Tuning a nanobody against a Chloroflexota nucleotidyltransferase

The surface this nanobody covered on its target, a Chloroflexota nucleotidyltransferase (possibly just one domain of it), was built from strands and loops bearing tryptophans, aliphatic side chains, arginines and glutamates. Every structure and outcome here was computed rather than measured.

Target: MTRLLGRLPRIEVDCDALGRPSRLRWEGWSEPVEVCNQWRVEEAWWRHPIQRDYYKVAGPRLLALVYRDGVDGTWHLERVYD

Starting nanobody: QVKLQESGGGLVQPGGSLRLSCASSVPIDFIDPMGWYRQAPGKQRELVAGIFSSGITDYADSVKGRFTISRDDAKNTVFLQMNSLTTEDTAVYYCNAFLIRGGRRYDYWGQGTQVTVSS

A model of the two together, with the target as the first chain:
């Protein structure tokens, strides 16, 4: 069962040569990952663009949904699957 | 999931002030943005003001300089300070939370609070 995190933490992500996540890092923890699925979201609120590149990623101890903010380039952890 | 409760509406004379509150049932840190809309009788609902979790704000031209949106993360509450009110500001004011999760867009709305400006 998946659940939404109440707060979307900023994370650090290392990428491969194609710009896809290869490692997630946060709070002293790091884990290599492989991309299982990816998609792009383009929305707007009023006159403010919302652009996200989503990646479902799998590592030895996690399956997670992360995204890269298309406006400022930051990475965020949205969901951890159990 | 997200429940929003507005308060602070009422009857006020032209030139007066009101402060609206919108309490959220969940933390507002990553609800981007939260905002206030209003709907006057016979008109379409229109955006009044919005605030992002970053603190960035935006306003409709008709209220800029008179209204101030703010947030208090500890109370999970967004406020709209409305100054220099005119009869044109008479409307039901709705709190809104805009959210994208799992690639899906969600909009959550409060029940609304009436603001009436009359002499």
């Amino acid at each position: 069962m998946t659940r939404l995190l109440g707060r979307l933490p900023r994370i650090e992500v290392d990428c491969d040569a194609l710009g896809r996540p290869s490692r997630l890092r946060w709070e002293g923890w790091s884990e290599p990952v492989e991309v299982c699925n990816q998609w792009r979201v383009e929305e707007a609120w009023w006159r403010h663009p919302i652009q996200r590149d989503y990646y479902k990623v799998a590592g030895p101890r996690l399956l997670a949904l992360v995204y890269r903010d298309g406006v400022d380039g930051t990475w965020h952890l949205e969901r951890v699957y159990d | 999931q997200v429940k929003l409760q507005e308060s602070g509406g009422g009857l006020v004379q032209p030139g007066g002030s009101l402060r609206l509150s919108c309490a959220s049932s969940v933390p507002i840190d990553f609800i981007d943005p939260m905002g206030w809309y209003r709907q006057a009788p016979g008109k379409q609902r229109e955006l009044v003001a919005g605030i992002f979790s970053s603190g960035i704000t935006d306003y409709a031209d008709s209220v800029k300089g008179r209204f101030t949106i703010s947030r208090d993360d500890a109370k999970n509450t967004v406020f709209l300070q409305m100054n220099s009110l005119t009869t044109e500001d008479t409307a039901v004011y709705y709190c809104n939370a805009f959210l994208i999760r799992g690639g899906r867009r969600y909009d959550y709305w409060g029940q609304g609070t009436q603001v009436t400006v009359s002499s």

Numbering runs sequentially along each chain, not by an antibody scheme. Initially, the binder's CDR1 loop lay against target Arg7 and Leu8, CDR2 and the framework met target Trp45 through His48, and CDR3 reached target Glu43, Ile50, Arg52 and Glu78. Each round made swaps in the baseline, the best binder up to that point, and was judged against it.

Round 1. With phenylalanine 30 to tyrosine applied in CDR1, predicted binding was maintained. The ring still rested on target Leu8 but traded Arg7 for Gly6, and its new hydroxyl found no partner. The baseline stood.

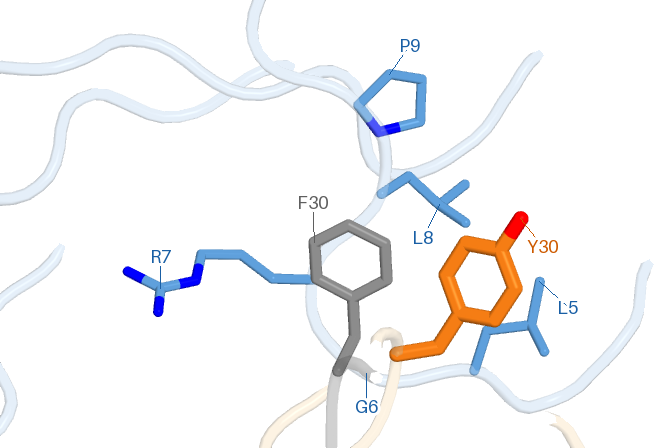
Phenylalanine 30 to tyrosine near target Gly6, Arg7 and Leu8, with the old side chain gray, the new one orange and target residues blue. Each close-up shows one of several predicted models, with close polar atoms joined by dashes; the text counts only contacts that most of the models share.

Round 2. With isoleucine 100 to leucine and glycine 103 to serine in CDR3, the modelled association improved, making a new baseline. Leu100 kept the backbone hydrogen bond to target Arg52 but left Ile50. Ser103 hydrogen-bonded to target Trp39, which glycine had only grazed, while binder Tyr37 lost its bond to target Trp45. Either swap could have been responsible.

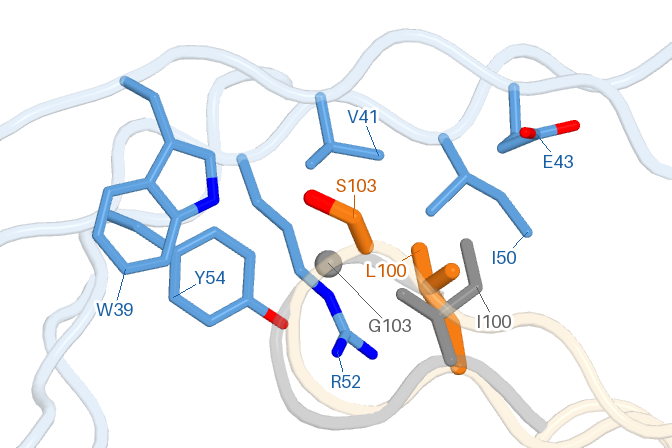
Isoleucine 100 to leucine and glycine 103 to serine, with target Trp39, Glu43 and Arg52.

Round 3. What phenylalanine 30 to tyrosine, proline 33 to alanine, serine 53 to arginine and arginine 101 to leucine produced was tighter predicted binding, and all were kept. Tyr30 gained target Leu4 and a backbone bond to Arg7, while Ala33 stayed on target Trp45. In CDR2, position 53, previously without a steady partner, hydrogen-bonded to target Tyr67 despite nearby positive charges. Leu101 retained target Glu78 but lost Leu8, and binder Asp32 gained a salt bridge to target Arg52. No swap could be credited alone.

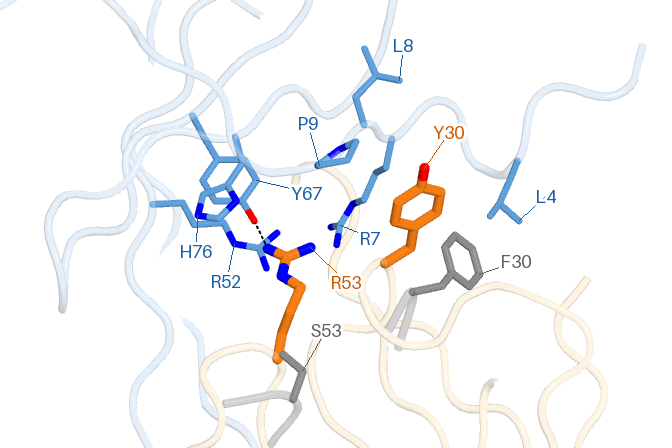
Phenylalanine 30 to tyrosine and serine 53 to arginine, with target Leu4, Arg7 and Tyr67.

Round 4. All told, the variant with methionine 34 to asparagine and phenylalanine 52 to serine was predicted to bind about as before, and was dropped. Position 34 stayed peripheral. Little Ser52 lost target Trp45, and binder Asp58 released target His48. New bonds from binder Arg53 to target Asp69 and His76 may have compensated.

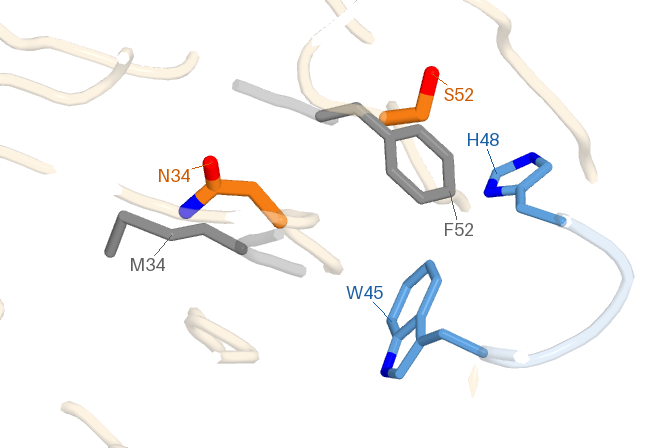
Methionine 34 to asparagine and phenylalanine 52 to serine, beside target Trp45 and His48.

Round 5. When alanine 33 to histidine and glycine 102 to serine were made, the binder was predicted to bind far worse, and could not be placed reliably. In the retained baseline, Ala33 sat against target Trp45 and the Gly102 backbone bonded to target Tyr54 and Glu78. Extra bulk at either site might have disturbed the fit.

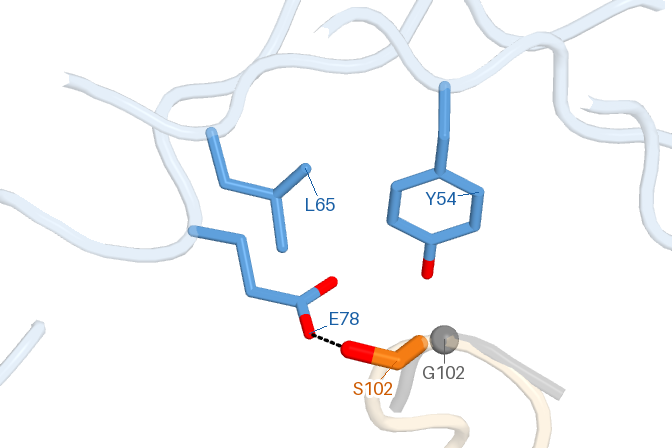
Glycine 102 to serine, near target Tyr54, Leu65 and Glu78.

Round 6. With phenylalanine 98 to tyrosine applied in CDR3, computed binding was essentially maintained, leaving the baseline unchanged. Both rings lay against target Trp45 and Ile50, suggesting that the ring did the work and the hydroxyl was merely tolerated.

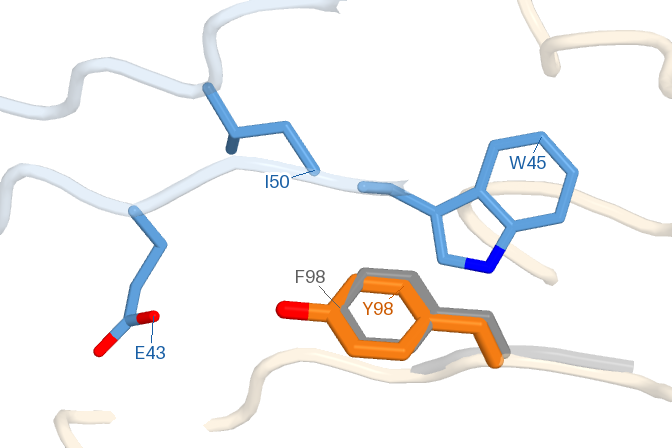
Phenylalanine 98 to tyrosine, beside target Trp45 and Ile50.

Round 7. With aspartate 32 to glutamate in CDR1, the modelled association deteriorated, so aspartate stayed. Asp32 had formed salt bridges with both target Arg7 and Arg52, whereas Glu32 held only Arg52. Binder Arg53 also lost target Tyr67. The charge was identical, so the longer side chain probably misplaced it.

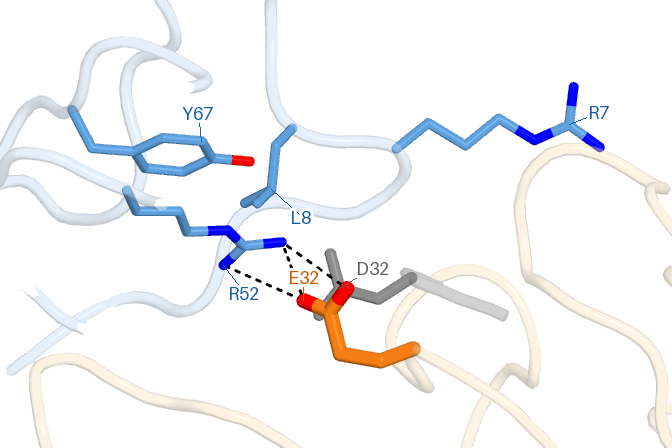
Aspartate 32 to glutamate, with target Arg7, Arg52 and Tyr67.

Round 8. What aspartate 107 to glutamate produced in CDR3 was little change in predicted binding, and it was not kept. Aspartate had only brushed target Trp45 and glutamate had no consistent partner, so length apparently mattered little at this fringe.

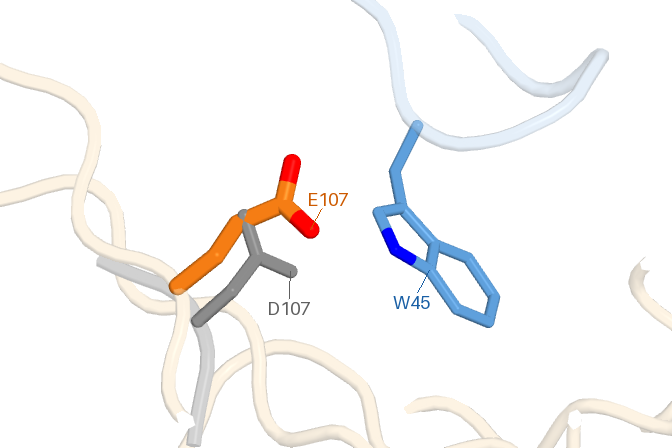
Aspartate 107 to glutamate, near target Trp45.

Round 9. All told, the glycine 50 to glutamine variant was predicted to bind far more weakly, with no trustworthy arrangement of the complex, and was discarded. This CDR2 glycine had lain just within reach of target Trp45 and Trp46. Its value was plausibly the room it left for their bulky rings.

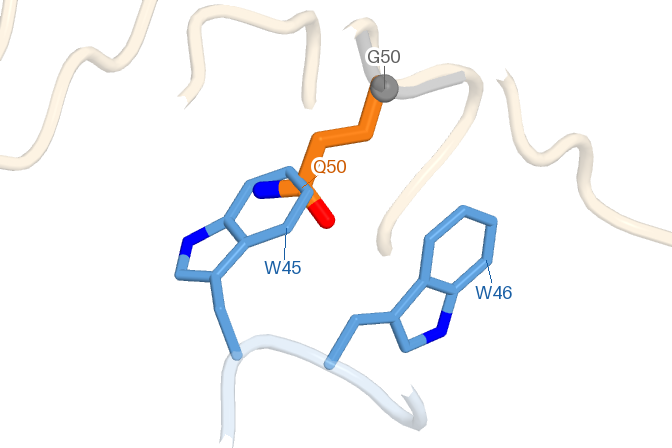
Glycine 50 to glutamine laid onto the earlier design's pose, beside target Trp45 and Trp46.

Round 10. When tyrosine 30 to asparagine, phenylalanine 52 to leucine, leucine 100 to glutamate and leucine 101 to lysine were made, predicted binding was far worse, and the baseline stood. Leu52 preserved its predecessor's contacts, but Asn30 only skimmed the target's Arg7 loop and Lys101 scarcely met target Glu78. Glu100 brought negative charge beside target Glu43. Lost packing and repulsion were both plausible causes.

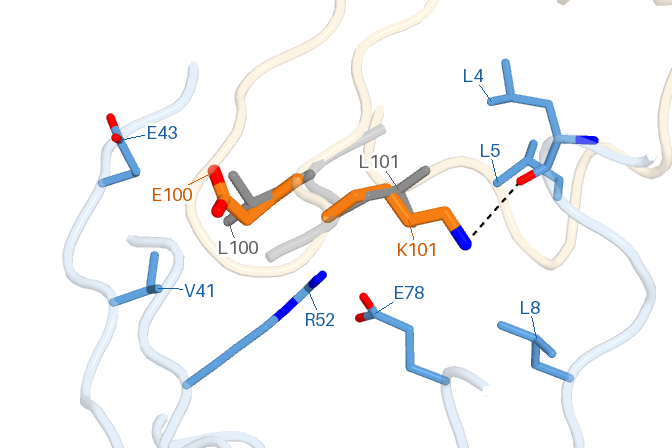
Leucine 100 to glutamate and leucine 101 to lysine, with target Glu43, Arg52 and Glu78.

Round 11. With phenylalanine 52 to leucine and tyrosine 59 to histidine applied in CDR2, predicted binding was enhanced, and both entered the baseline. Leu52 still touched target Trp45 and His48, and His59 kept the backbone bond to target Arg47. These unchanged contacts did not explain the gain.

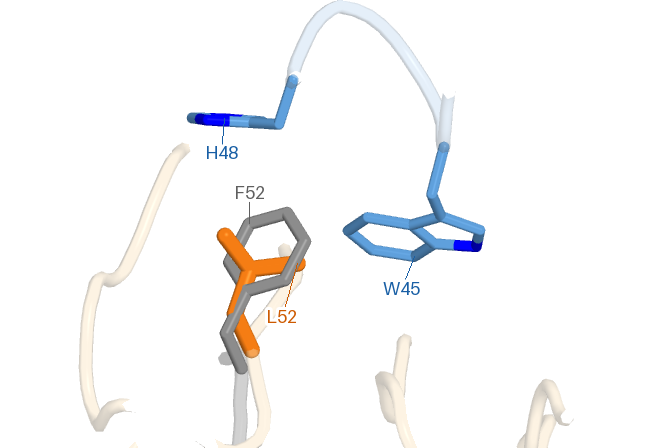
Phenylalanine 52 to leucine, beside target Trp45 and His48.

Round 12. With tyrosine 30 to arginine, the modelled association held, but the baseline kept tyrosine. Arginine gave up target Thr2, Pro9 and the Arg7 backbone bond, settling on Leu5 and Gly6, near the like-charged Arg10. This loop seemed to accommodate large side chains in several ways.

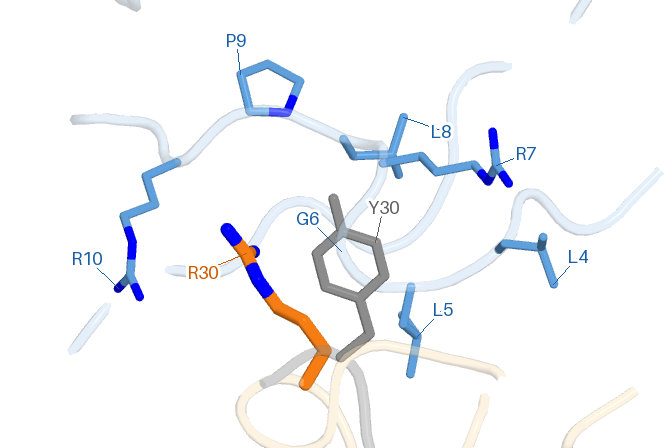
Tyrosine 30 to arginine, along the target loop from Leu4 to Arg10.

Round 13. What leucine 101 to phenylalanine produced was tighter predicted binding, giving a new baseline. The partners remained target Arg7 and Glu78. A broad, flat ring may have covered them more fully, since even charged side chains offer carbon stems to pack against.

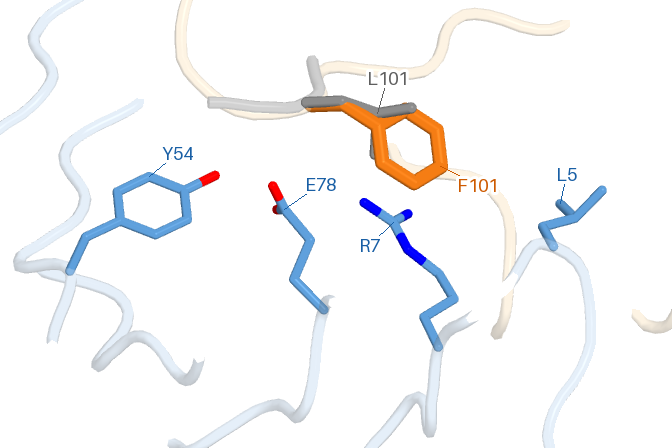
Leucine 101 to phenylalanine, with target Arg7 and Glu78.

Round 14. All told, the variant with tyrosine 30 to aspartate and leucine 52 to tyrosine was predicted to bind far more weakly, and was dropped. Asp30 kept only target Pro9, losing Leu4 and hydrogen bonds to Thr2 and Arg7. Tyr52 added bonds to the backbone of target Trp45 and His48, so the losses at position 30 were the likelier, though unproven, cause.

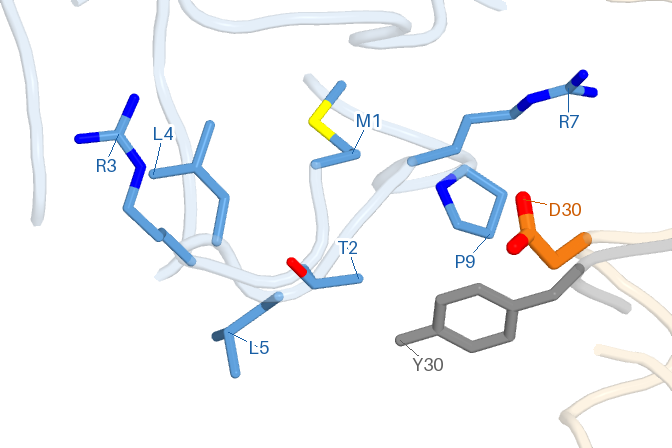
Tyrosine 30 to aspartate, near target Thr2, Leu4, Arg7 and Pro9.

Round 15. When tyrosine 30 to phenylalanine, leucine 52 to phenylalanine, aspartate 58 to glutamate and histidine 59 to tyrosine were made, predicted binding was far worse, and none was kept. Phe30 lacked the bonds to target Thr2 and Arg7, while Phe52 kept leucine's partners. Glu58 retained the salt bridge to target Arg47 but no longer nestled against His48, and Tyr59 lost the backbone bond to target Arg47. Several losses may have added up.

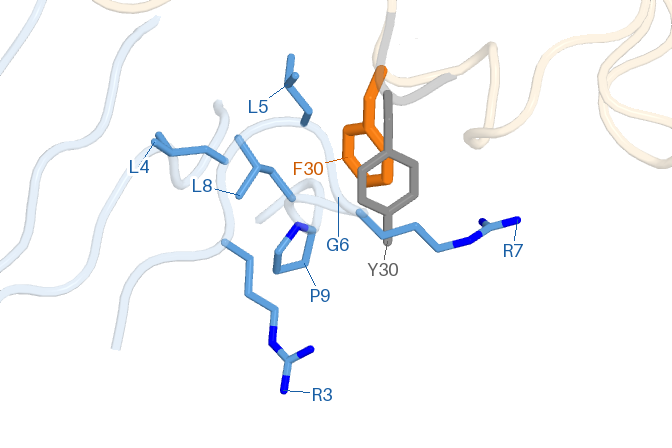
Tyrosine 30 to phenylalanine, along target Arg3 to Pro9.

Round 16. With isoleucine 51 to phenylalanine applied in CDR2, predicted binding was enhanced, and the swap joined the baseline. Both residues only grazed target Trp45, yet binder Leu52 now reached target Ile50, and binder Ile56 reached target His48. The ring probably acted indirectly, by repositioning its loop.

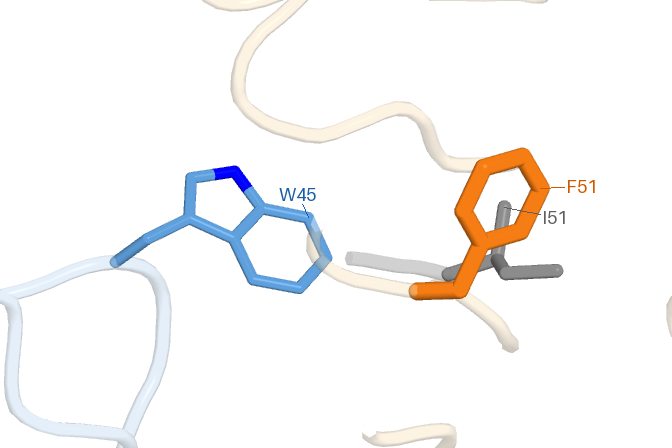
Isoleucine 51 to phenylalanine, near target Trp45.

Round 17. With phenylalanine 98 to leucine and leucine 100 to valine, the modelled association deteriorated sharply, and the baseline stood. Both smaller residues lost target Ile50, and Val100 also lost target Glu43. The backbone bonds from position 100 survived, pointing to an underfilled interface.

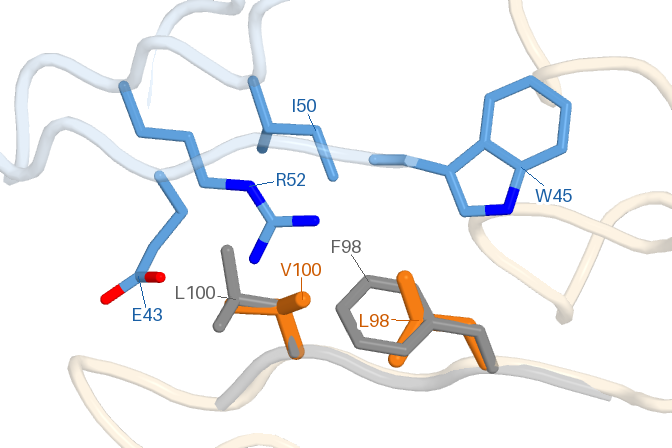
Phenylalanine 98 to leucine and leucine 100 to valine, with target Glu43, Trp45 and Ile50.

Round 18. What leucine 100 to isoleucine and phenylalanine 101 to leucine produced was much weaker predicted binding, and neither was kept. Ile100 traded side-chain contact with target Arg52 for Val41, Leu101 lost target Arg7, and CDR1 slipped from target Leu4. Undoing round 13 likely contributed, though isoleucine's share was unresolved.

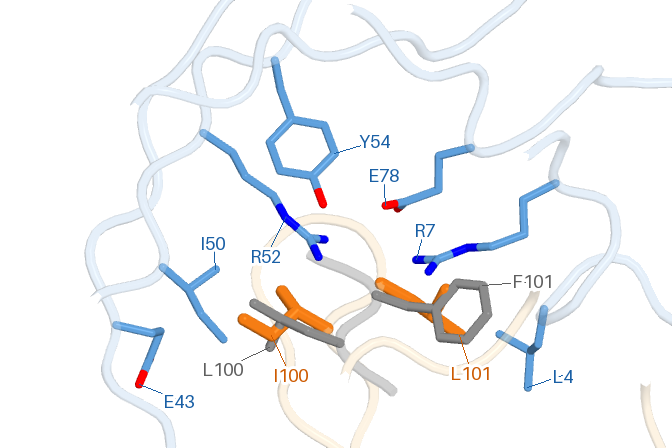
Leucine 100 to isoleucine and phenylalanine 101 to leucine, with target Arg7, Arg52 and Glu78.

The best design came from round 16 and carried the swaps of rounds 2, 3, 11, 13 and 16. Its interface was modelled confidently, and it was predicted to bind far better than the starting nanobody.

Final nanobody: QVKLQESGGGLVQPGGSLRLSCASSVPIDYIDAMGWYRQAPGKQRELVAGFLRSGITDHADSVKGRFTISRDDAKNTVFLQMNSLTTEDTAVYYCNAFLLFGSRRYDYWGQGTQVTVSS

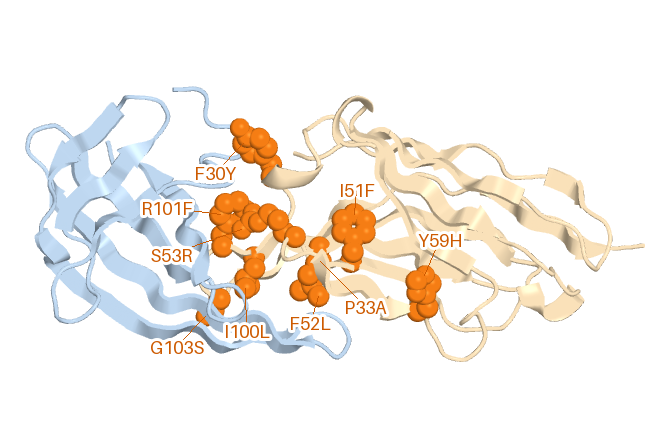
The final complex, with the target pale blue, the binder pale orange and side chains that differ from the start as orange spheres.

Against this target, the predictions favored covering its Trp45 and Ile50 patch with an aromatic ring at binder position 98 and leucines at 52 and 100, supported by phenylalanine at 51. They favored phenylalanine at 101 against target Arg7 and Glu78, and a large residue such as tyrosine at 30. The preferred polar contacts came from short acids: binder Asp32 bridging target Arg7 and Arg52, and binder Asp58 meeting target Arg47 and His48. Binder Arg53 and His59 added hydrogen bonds.

The predictions argued most directly against glutamine in place of the binder's Gly50 and against lengthening its Asp32. Less certainly, because these swaps came in groups, they disfavored enlarging binder positions 33 or 102, shrinking 30, 98 or 100, and placing an acid beside target Glu43.